# Sequence changes in a minibinder against a Streptomyces SH3 domain-containing protein

Target, an SH3 domain-containing protein from Streptomyces (possibly one domain of it): MKIRRALATAAATAALAGGLTAAPATADTNAAAVTCNGWGTHTDVDDWDEVRWDIPRAYIRSGPYAECSSEYTLGSAALVDISCYVVNDYGRKWTYVVYHTQGYIFHGWVYDVNLTYGGSRRAC

Starting design, a 69-residue minibinder: ETILERFLRYLDSPDFRRFIDLIRRGRAPSAADAELAHRVFRELRSLYRSMPAEDKRRARDYYERVLNQ

Backbone model:
Amino acid sequence: MKIRRALATAAATAALAGGLTAAPATADTNAAAVTCNGWGTHTDVDDWDEVRWDIPRAYIRSGPYAECSSEYTLGSAALVDISCYVVNDYGRKWTYVVYHTQGYIFHGWVYDVNLTYGGSRRAC
Amino acid sequence: ETILERFLRYLDSPDFRRFIDLIRRGRAPSAADAELAHRVFRELRSLYRSMPAEDKRRARDYYERVLNQ
């Protein structure tokens, strides 16, 4: 007689951030997942942007979605080198940035709305 | 004077000092605050784009230090 314990299924629930991005209003069994990897690493920078002075912070994320983990938190007016952009599955433009601080380098995706000049004009 | 030296000197300017105060206060911005910020960013971006690549790293490091004090 086989008695099996139910395996707990890890449900990945992404929290919404960034205000204007709406997740589909679905039951939690239908929660959409986004892909945070596979967008490449783009450290060949050729221009400059900065976080808008009138917002308190912006995030460098592991992928071009608000649901992706934050690798670093930028403050107002933080200066970033920029490489290229992608448009995610929601039609939102995200720029790959490189940020240098105290001998460390952080890089990843920043939502273009949070950048003063709208991020990169070069498609990845 | 090099472009980098001009950049660093601008970080001591009255406009930049007022801009840093604006950011650190974190209050609701006025139209005058927006105009100041636009002027500051336009000047810094112009200087940064004009300097040699090796100088850009130094400008970036100094700016970050001033901004995050």

The target site combined exposed tryptophans (W48 in a strand, W53 in a loop), a nonpolar patch at A77 and L79, and the acidic D47 and D81. The binder met it with residues from four helices and a loop. Structures and effects on binding alike were computed predictions, not measurements. Residues below are the binder's unless assigned to the target.

## Trial 1: D33Q+F41Y+R45I

The D33Q+F41Y+R45I variant was predicted to bind far worse than the start and was dropped. In helix 3, R45 had formed a salt bridge with target D47 and a hydrogen bond to the target's W48 backbone, neither possible for an isoleucine side chain. F41Y added a hydroxyl to a ring lying against target E50, W53, A77 and T116, while D33 had been peripheral. The variant could not be placed reliably.

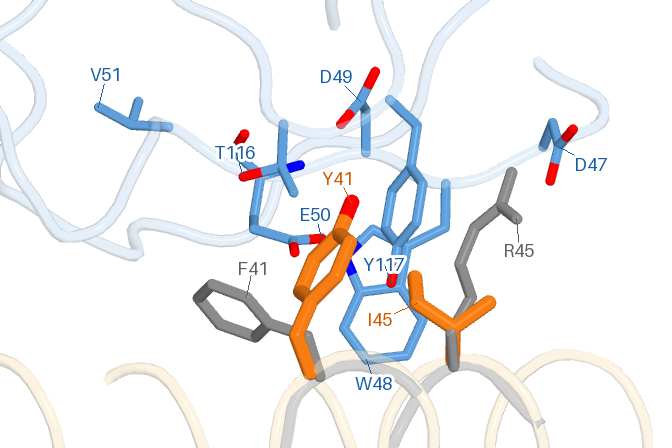
F41Y+R45I overlaid on the earlier pose near target D47, W48 and E50, with old side chains gray, new ones orange and target residues blue. These views use one predicted model apiece and draw its polar contacts as dashes; the text counts only contacts that most of the models share.

## Trial 2: L44K+R49S+R60L+L67F

The computed verdict on L44K+R49S+R60L+L67F was strongly detrimental, and the start was retained. R49 and R60 had paired with target D47 and D81, respectively, so removing both charges plausibly contributed. L44K also put a charge near target W48, and L67F added bulk beside target A77. No dependable binding arrangement emerged.

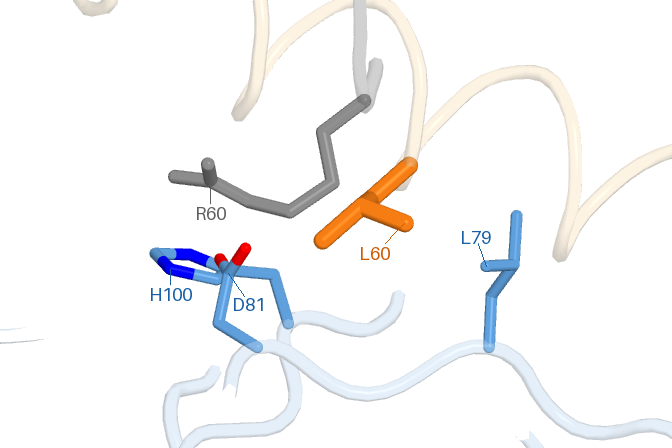
R60L beside target L79, D81 and H100.

## Trial 3: I3A+I23V+R27G

Following I3A+I23V+R27G, the binder was expected to bind more tightly, and it became the best design so far. In helix 2, I23 had only grazed target S76 and A77, whereas the smaller V23 settled against target S76. Positions 3 and 27 had no stable contact before or after, and R60 stopped packing against target D81 but kept the salt bridge. Valine's fit may have helped, although it was not tested alone.

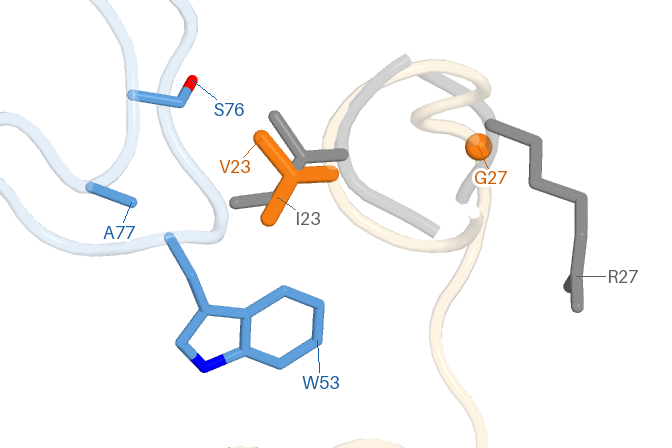
I23V+R27G with target W53, S76 and A77.

## Trial 4: F19L+P29G+A37V+E64A

The F19L+P29G+A37V+E64A variant was predicted to bind better and was carried forward as the best design so far. V37 in helix 3 kept alanine's contact with target W53 while offering more nonpolar surface. However, positions 19, 29 and 41 lost their packing on that tryptophan, position 19 also left target A77, and E64A removed hydrogen bonds to target Y99 and T101. These contacts, mostly losses, did not explain the gain.

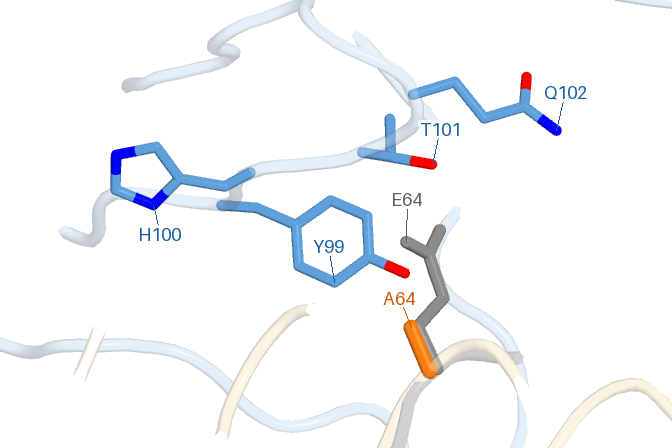
E64A near target Y99, H100 and T101.

## Trial 5: A34M+R45N+Y63I+L67I

Modelling judged A34M+R45N+Y63I+L67I highly detrimental, leaving the trial 4 design in place. Short, neutral asparagine could not reproduce the salt bridge from R45 to target D47. In helix 4, Y63I removed the hydroxyl that had bonded to the backbone of target A77, a residue L67 had also touched. A34 had only brushed target W53. The new contacts could not be resolved.

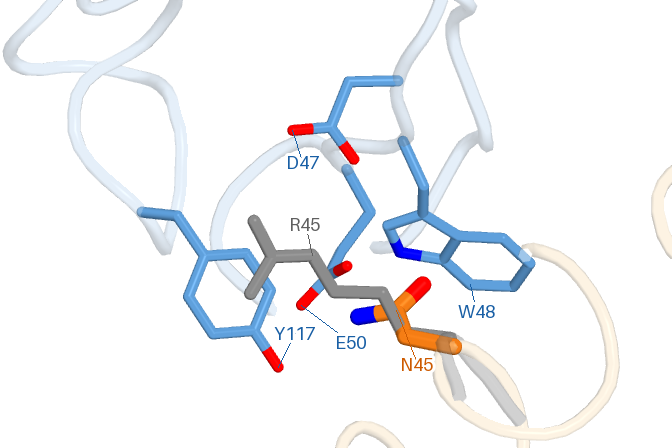
R45N superimposed on the earlier pose, with target D47, W48 and Y117.

## Trial 6: G27V+F41M+R60D

After G27V+F41M+R60D, binding was expected to be much weaker than in the best design so far. R60, in helix 4, had paired with target D81 and hydrogen-bonded to target H100, so aspartate probably replaced attraction with repulsion. F41M exchanged the ring on target E50 and A77 for a flexible chain, and G27V restricted a loop near target W53. The binder's placement was uncertain.

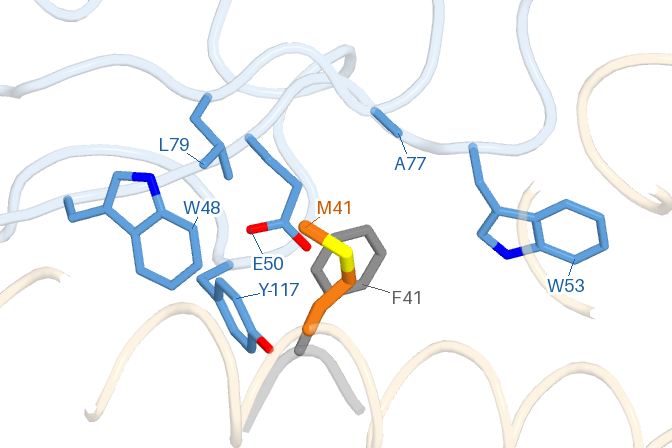
F41M among target E50, W53 and A77.

## Trial 7: A28K+H38L+P52S

The A28K+H38L+P52S variant was predicted to bind about as well as the best design so far and was not adopted. K28 gained a glancing contact with target W53, while position 38 traded a similar one for light contacts with target T116 and Y117. Loop position 52 stayed uninvolved. These peripheral sites appeared tolerant.

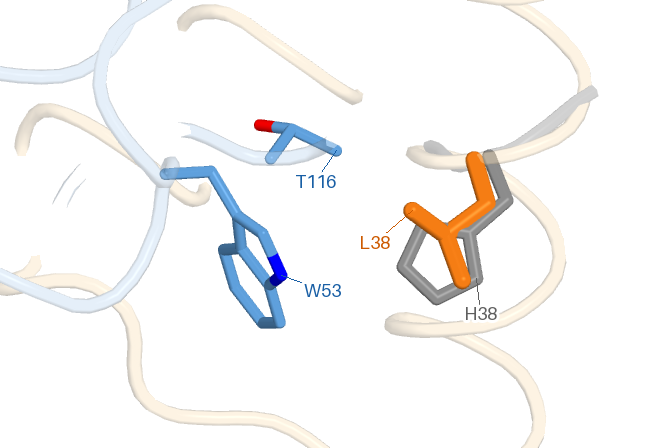
H38L with target W53 and T116.

## Trial 8: V23K+A34T+H38F+L67P

For V23K+A34T+H38F+L67P, the computed verdict was severely detrimental. V23 had rested on target S76 and L67 on target A77, while A34 and H38 had skimmed target W53. Proline may have distorted helix 4, and a long, charged lysine may have fitted poorly in valine's place, but no reliable complex was available to check either idea.

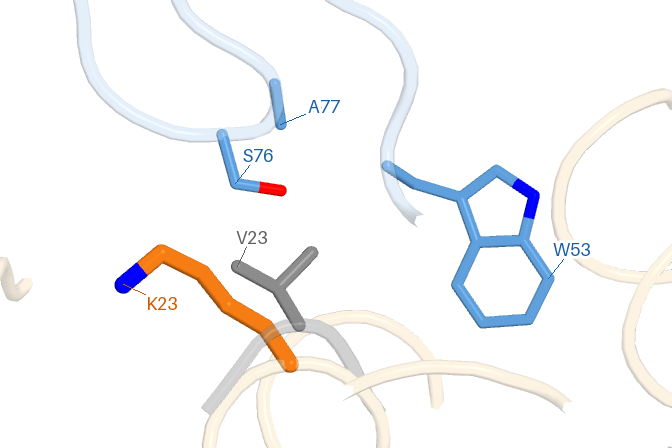
V23K laid over the earlier pose, beside target W53, S76 and A77.

## Trial 9: R42K+Y48E+R49K+L67R

Following R42K+Y48E+R49K+L67R, the binder was expected to bind far less tightly. Y48 had lain against target W48 and hydrogen-bonded to target D81, so glutamate likely cost aromatic packing and brought like charges together. L67R put a charge at the nonpolar contact with target A77. The lysines conserved charge near target Y117 and D47. No convincing orientation was found.

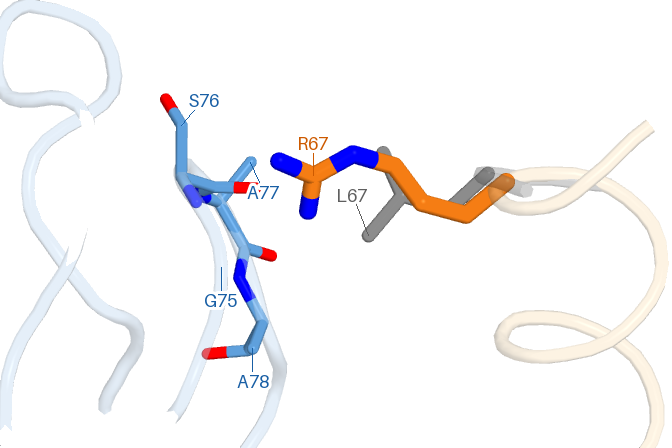
L67R mapped onto the earlier pose, near target S76, A77 and A78.

## Trial 10: L22W+A34M+R45I+R49K

The L22W+A34M+R45I+R49K variant was predicted to bind far worse. Both arginines that had paired with target D47 were replaced, and only position 49 stayed positive. L22 had packed against target W53 with A34 nearby, so larger residues there may have crowded the ring. With no trustworthy placement, the cause remained open.

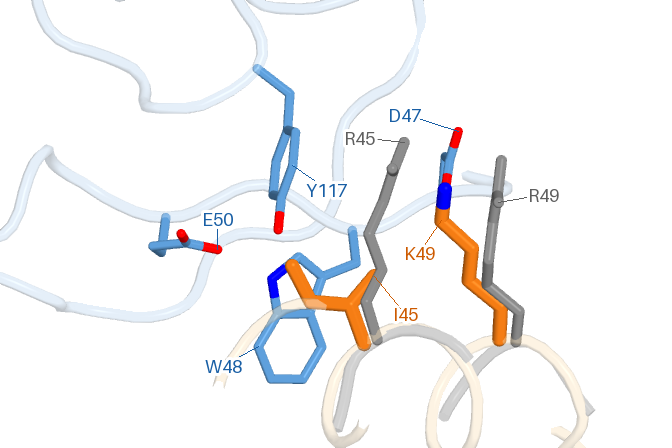
R45I+R49K overlaid on the earlier pose, with target D47, W48 and Y117.

## Trial 11: A34V+R49K+Y63V

The modelled effect of A34V+R49K+Y63V was strongly detrimental. Y63 had bonded to the target's A77 backbone and leaned on target L79, and valine lacks both its hydroxyl and its reach. That loss was a plausible cause, although R49K altered a partner of target D47 and A34V added bulk near target W53. The complex was poorly defined.

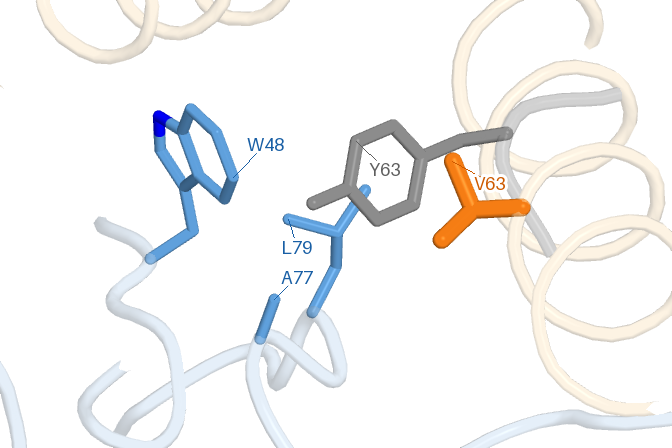
Y63V near target W48, A77 and L79.

## Trial 12: R24H+V37P+P52S

With R24H+V37P+P52S, the binder was expected to bind about as tightly as the trial 4 design, which was retained. P37 packed against target W53 as valine had, and F41 regained its contact with that ring. Positions 24 and 52 made no lasting contact in either design. Proline's compact, nonpolar ring apparently served here despite its usual cost in a helix.

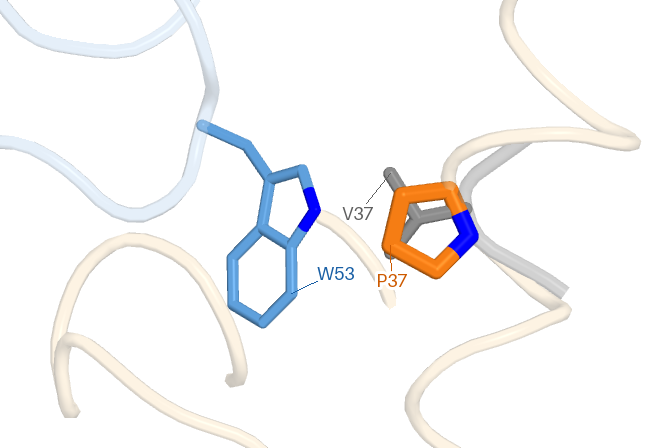
V37P beside target W53.

## Trial 13: V23M+R49Y+R60L+L67N

The V23M+R49Y+R60L+L67N variant was predicted to bind much worse. As in trial 2, neutral residues at 49 and 60 precluded their salt bridges to target D47 and D81, and no reliable arrangement emerged. L67N also made the partner of target A77 polar, and V23M lengthened that of target S76. The repeated result suggested that the charge pairs mattered, though position 67 changed both times.

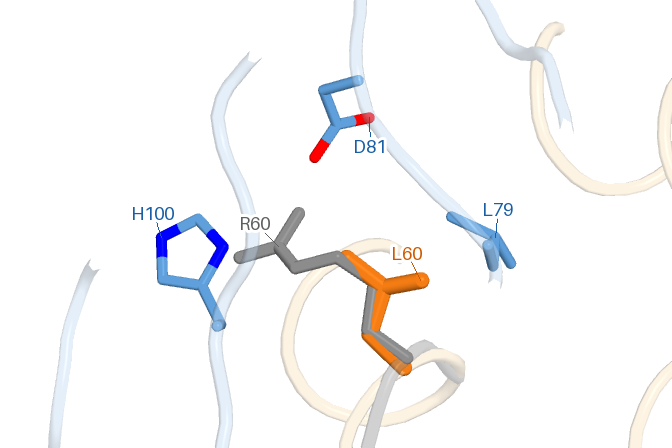
R60L superimposed on the earlier pose, with target L79, D81 and H100.

## Trial 14: L22A+A34L+V37A

Computation rated L22A+A34L+V37A highly detrimental. Alanines at 22 and 37 lost their packing on target W53, and L34 made no steady contact in compensation. F41 gained target W53 but left target A77, and R60 lost its hydrogen bond to target H100. Uncovering the tryptophan probably contributed, although the start had accommodated A37 when F19, L22 and P29 also covered that ring.

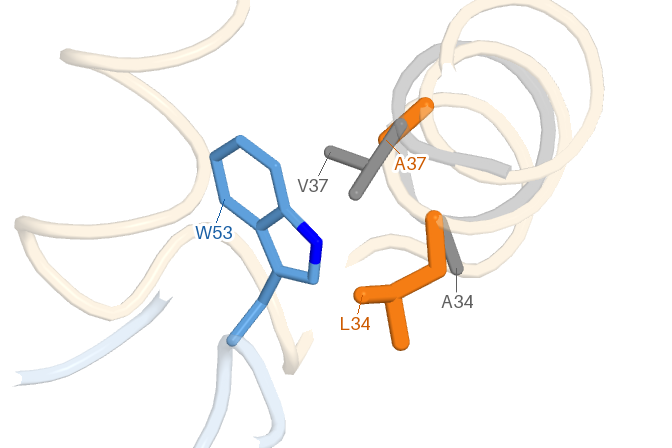
A34L+V37A with target W53.

## Trial 15: F7A+G26K+A34F+R45L

Following F7A+G26K+A34F+R45L, predicted binding was far weaker. F7 in helix 1 and R45 had both lain against target W48. Alanine removed the ring at 7, and leucine could not supply arginine's polar bonds to target D47 and W48. These losses seemed likelier causes than the changes at marginal positions 26 and 34, but the variant's contacts were undetermined.

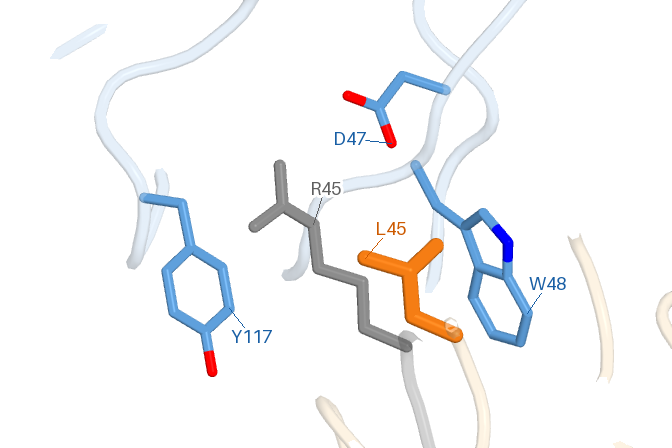
R45L near target D47, W48 and Y117.

## Trial 16: L19I+L22D+A34L+A64E

The L19I+L22D+A34L+A64E variant was predicted to bind far worse. Charged D22 lost leucine's contact with target W53, and neither I19 nor L34 engaged the target. The binder shifted, bringing I20 and F41 onto that tryptophan while L67 left target A77 and R60 lost its hydrogen bond to target H100. The restored E64 bonded to target Y99, apparently without offsetting these losses.

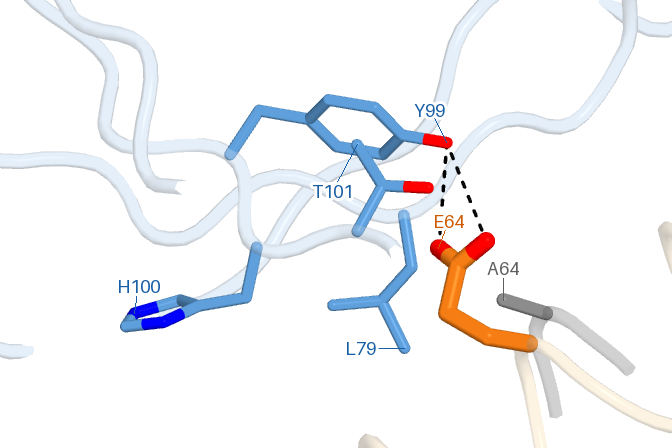
A64E with target Y99, H100 and T101.

## Trial 17: F7K+A28I+A34P+R60W

The computed verdict on F7K+A28I+A34P+R60W was severely detrimental. F7K replaced an aromatic partner of target W48 with a charged chain, and bulky, neutral W60 could not keep the salt bridge to target D81. A28 and A34 had contributed little contact, though proline might have disturbed helix 3. The binder could not be positioned with confidence.

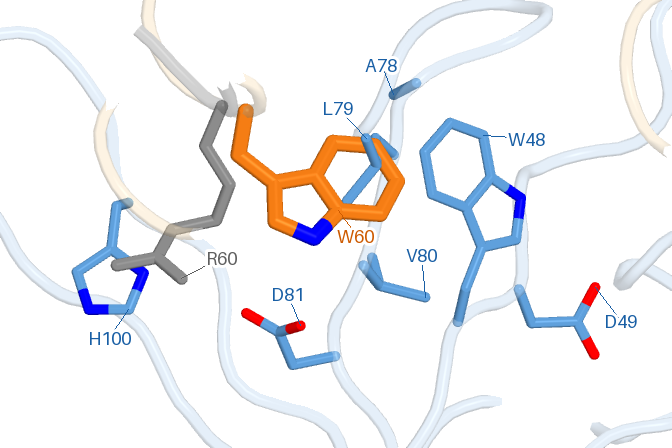
R60W laid over the earlier pose, among target L79, D81 and H100.

## Trial 18: V23R+F41R+R45K+L67F

After V23R+F41R+R45K+L67F, the binder was expected to bind much less tightly. R41 left target E50 and A77 for target Y117, landing near target R121, where repulsion was likely. K45 kept the salt bridge to target D47 but lost the bond to the target's W48 backbone. As the binder shifted, R23 and F67 reached target W53 and L22 left it. Hydrogen bonds from R60 to target H100 and from Y63 to target A77 also disappeared.

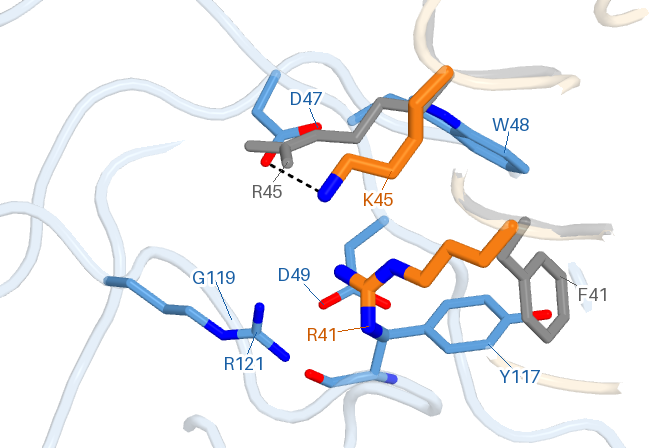
F41R+R45K with the old binder laid onto the new pose, near target D47, W48, Y117 and R121.

## The resulting design

The best design overall came from trial 4 and carried I3A+F19L+I23V+R27G+P29G+A37V+E64A. It was predicted to bind far better than the start, with a confidently modelled interface.

Final sequence: ETALERFLRYLDSPDFRRLIDLVRRGGAGSAADAELVHRVFRELRSLYRSMPAEDKRRARDYYARVLNQ

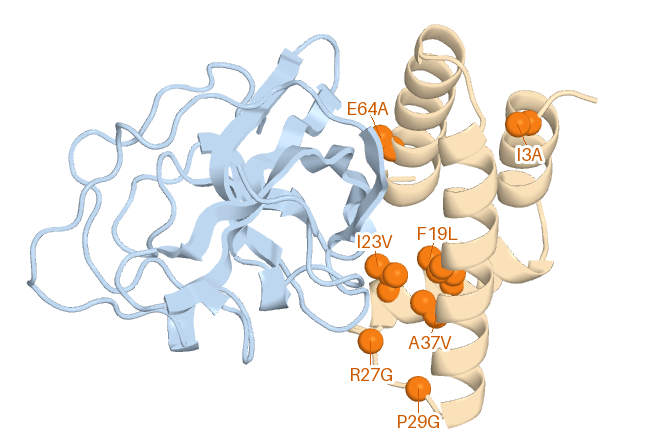
The whole final complex, with the target pale blue, the binder pale orange and side chains that differ from the start as orange spheres.

## What the predictions favored

Because changes always came in groups, preferences at single positions were inferences. The predictions favored arginines facing the target's acids: R45 and R49 at target D47, and R60 at target D81. They also favored tyrosines that combined packing with hydrogen bonding: Y48 at target W48 and D81, and Y63 at target L79 and the target's A77 backbone.

Nonpolar side chains completed the preferred interface. F7 and L44 covered target W48, F41 and L67 met target A77, and V23 rested on target S76. Target W53 was best served by L22 together with a compact valine or proline at 37. Peripheral positions 24, 28, 38 and 52 tolerated some substitutions, and the hydrogen bonds of E64 appeared dispensable.

The predictions argued against neutralizing or reversing the interface arginines, assuming that lysine could replace them, removing the aromatic rings at 7, 41, 48 and 63, shrinking 22 and 37 together, or placing charges at the nonpolar contacts.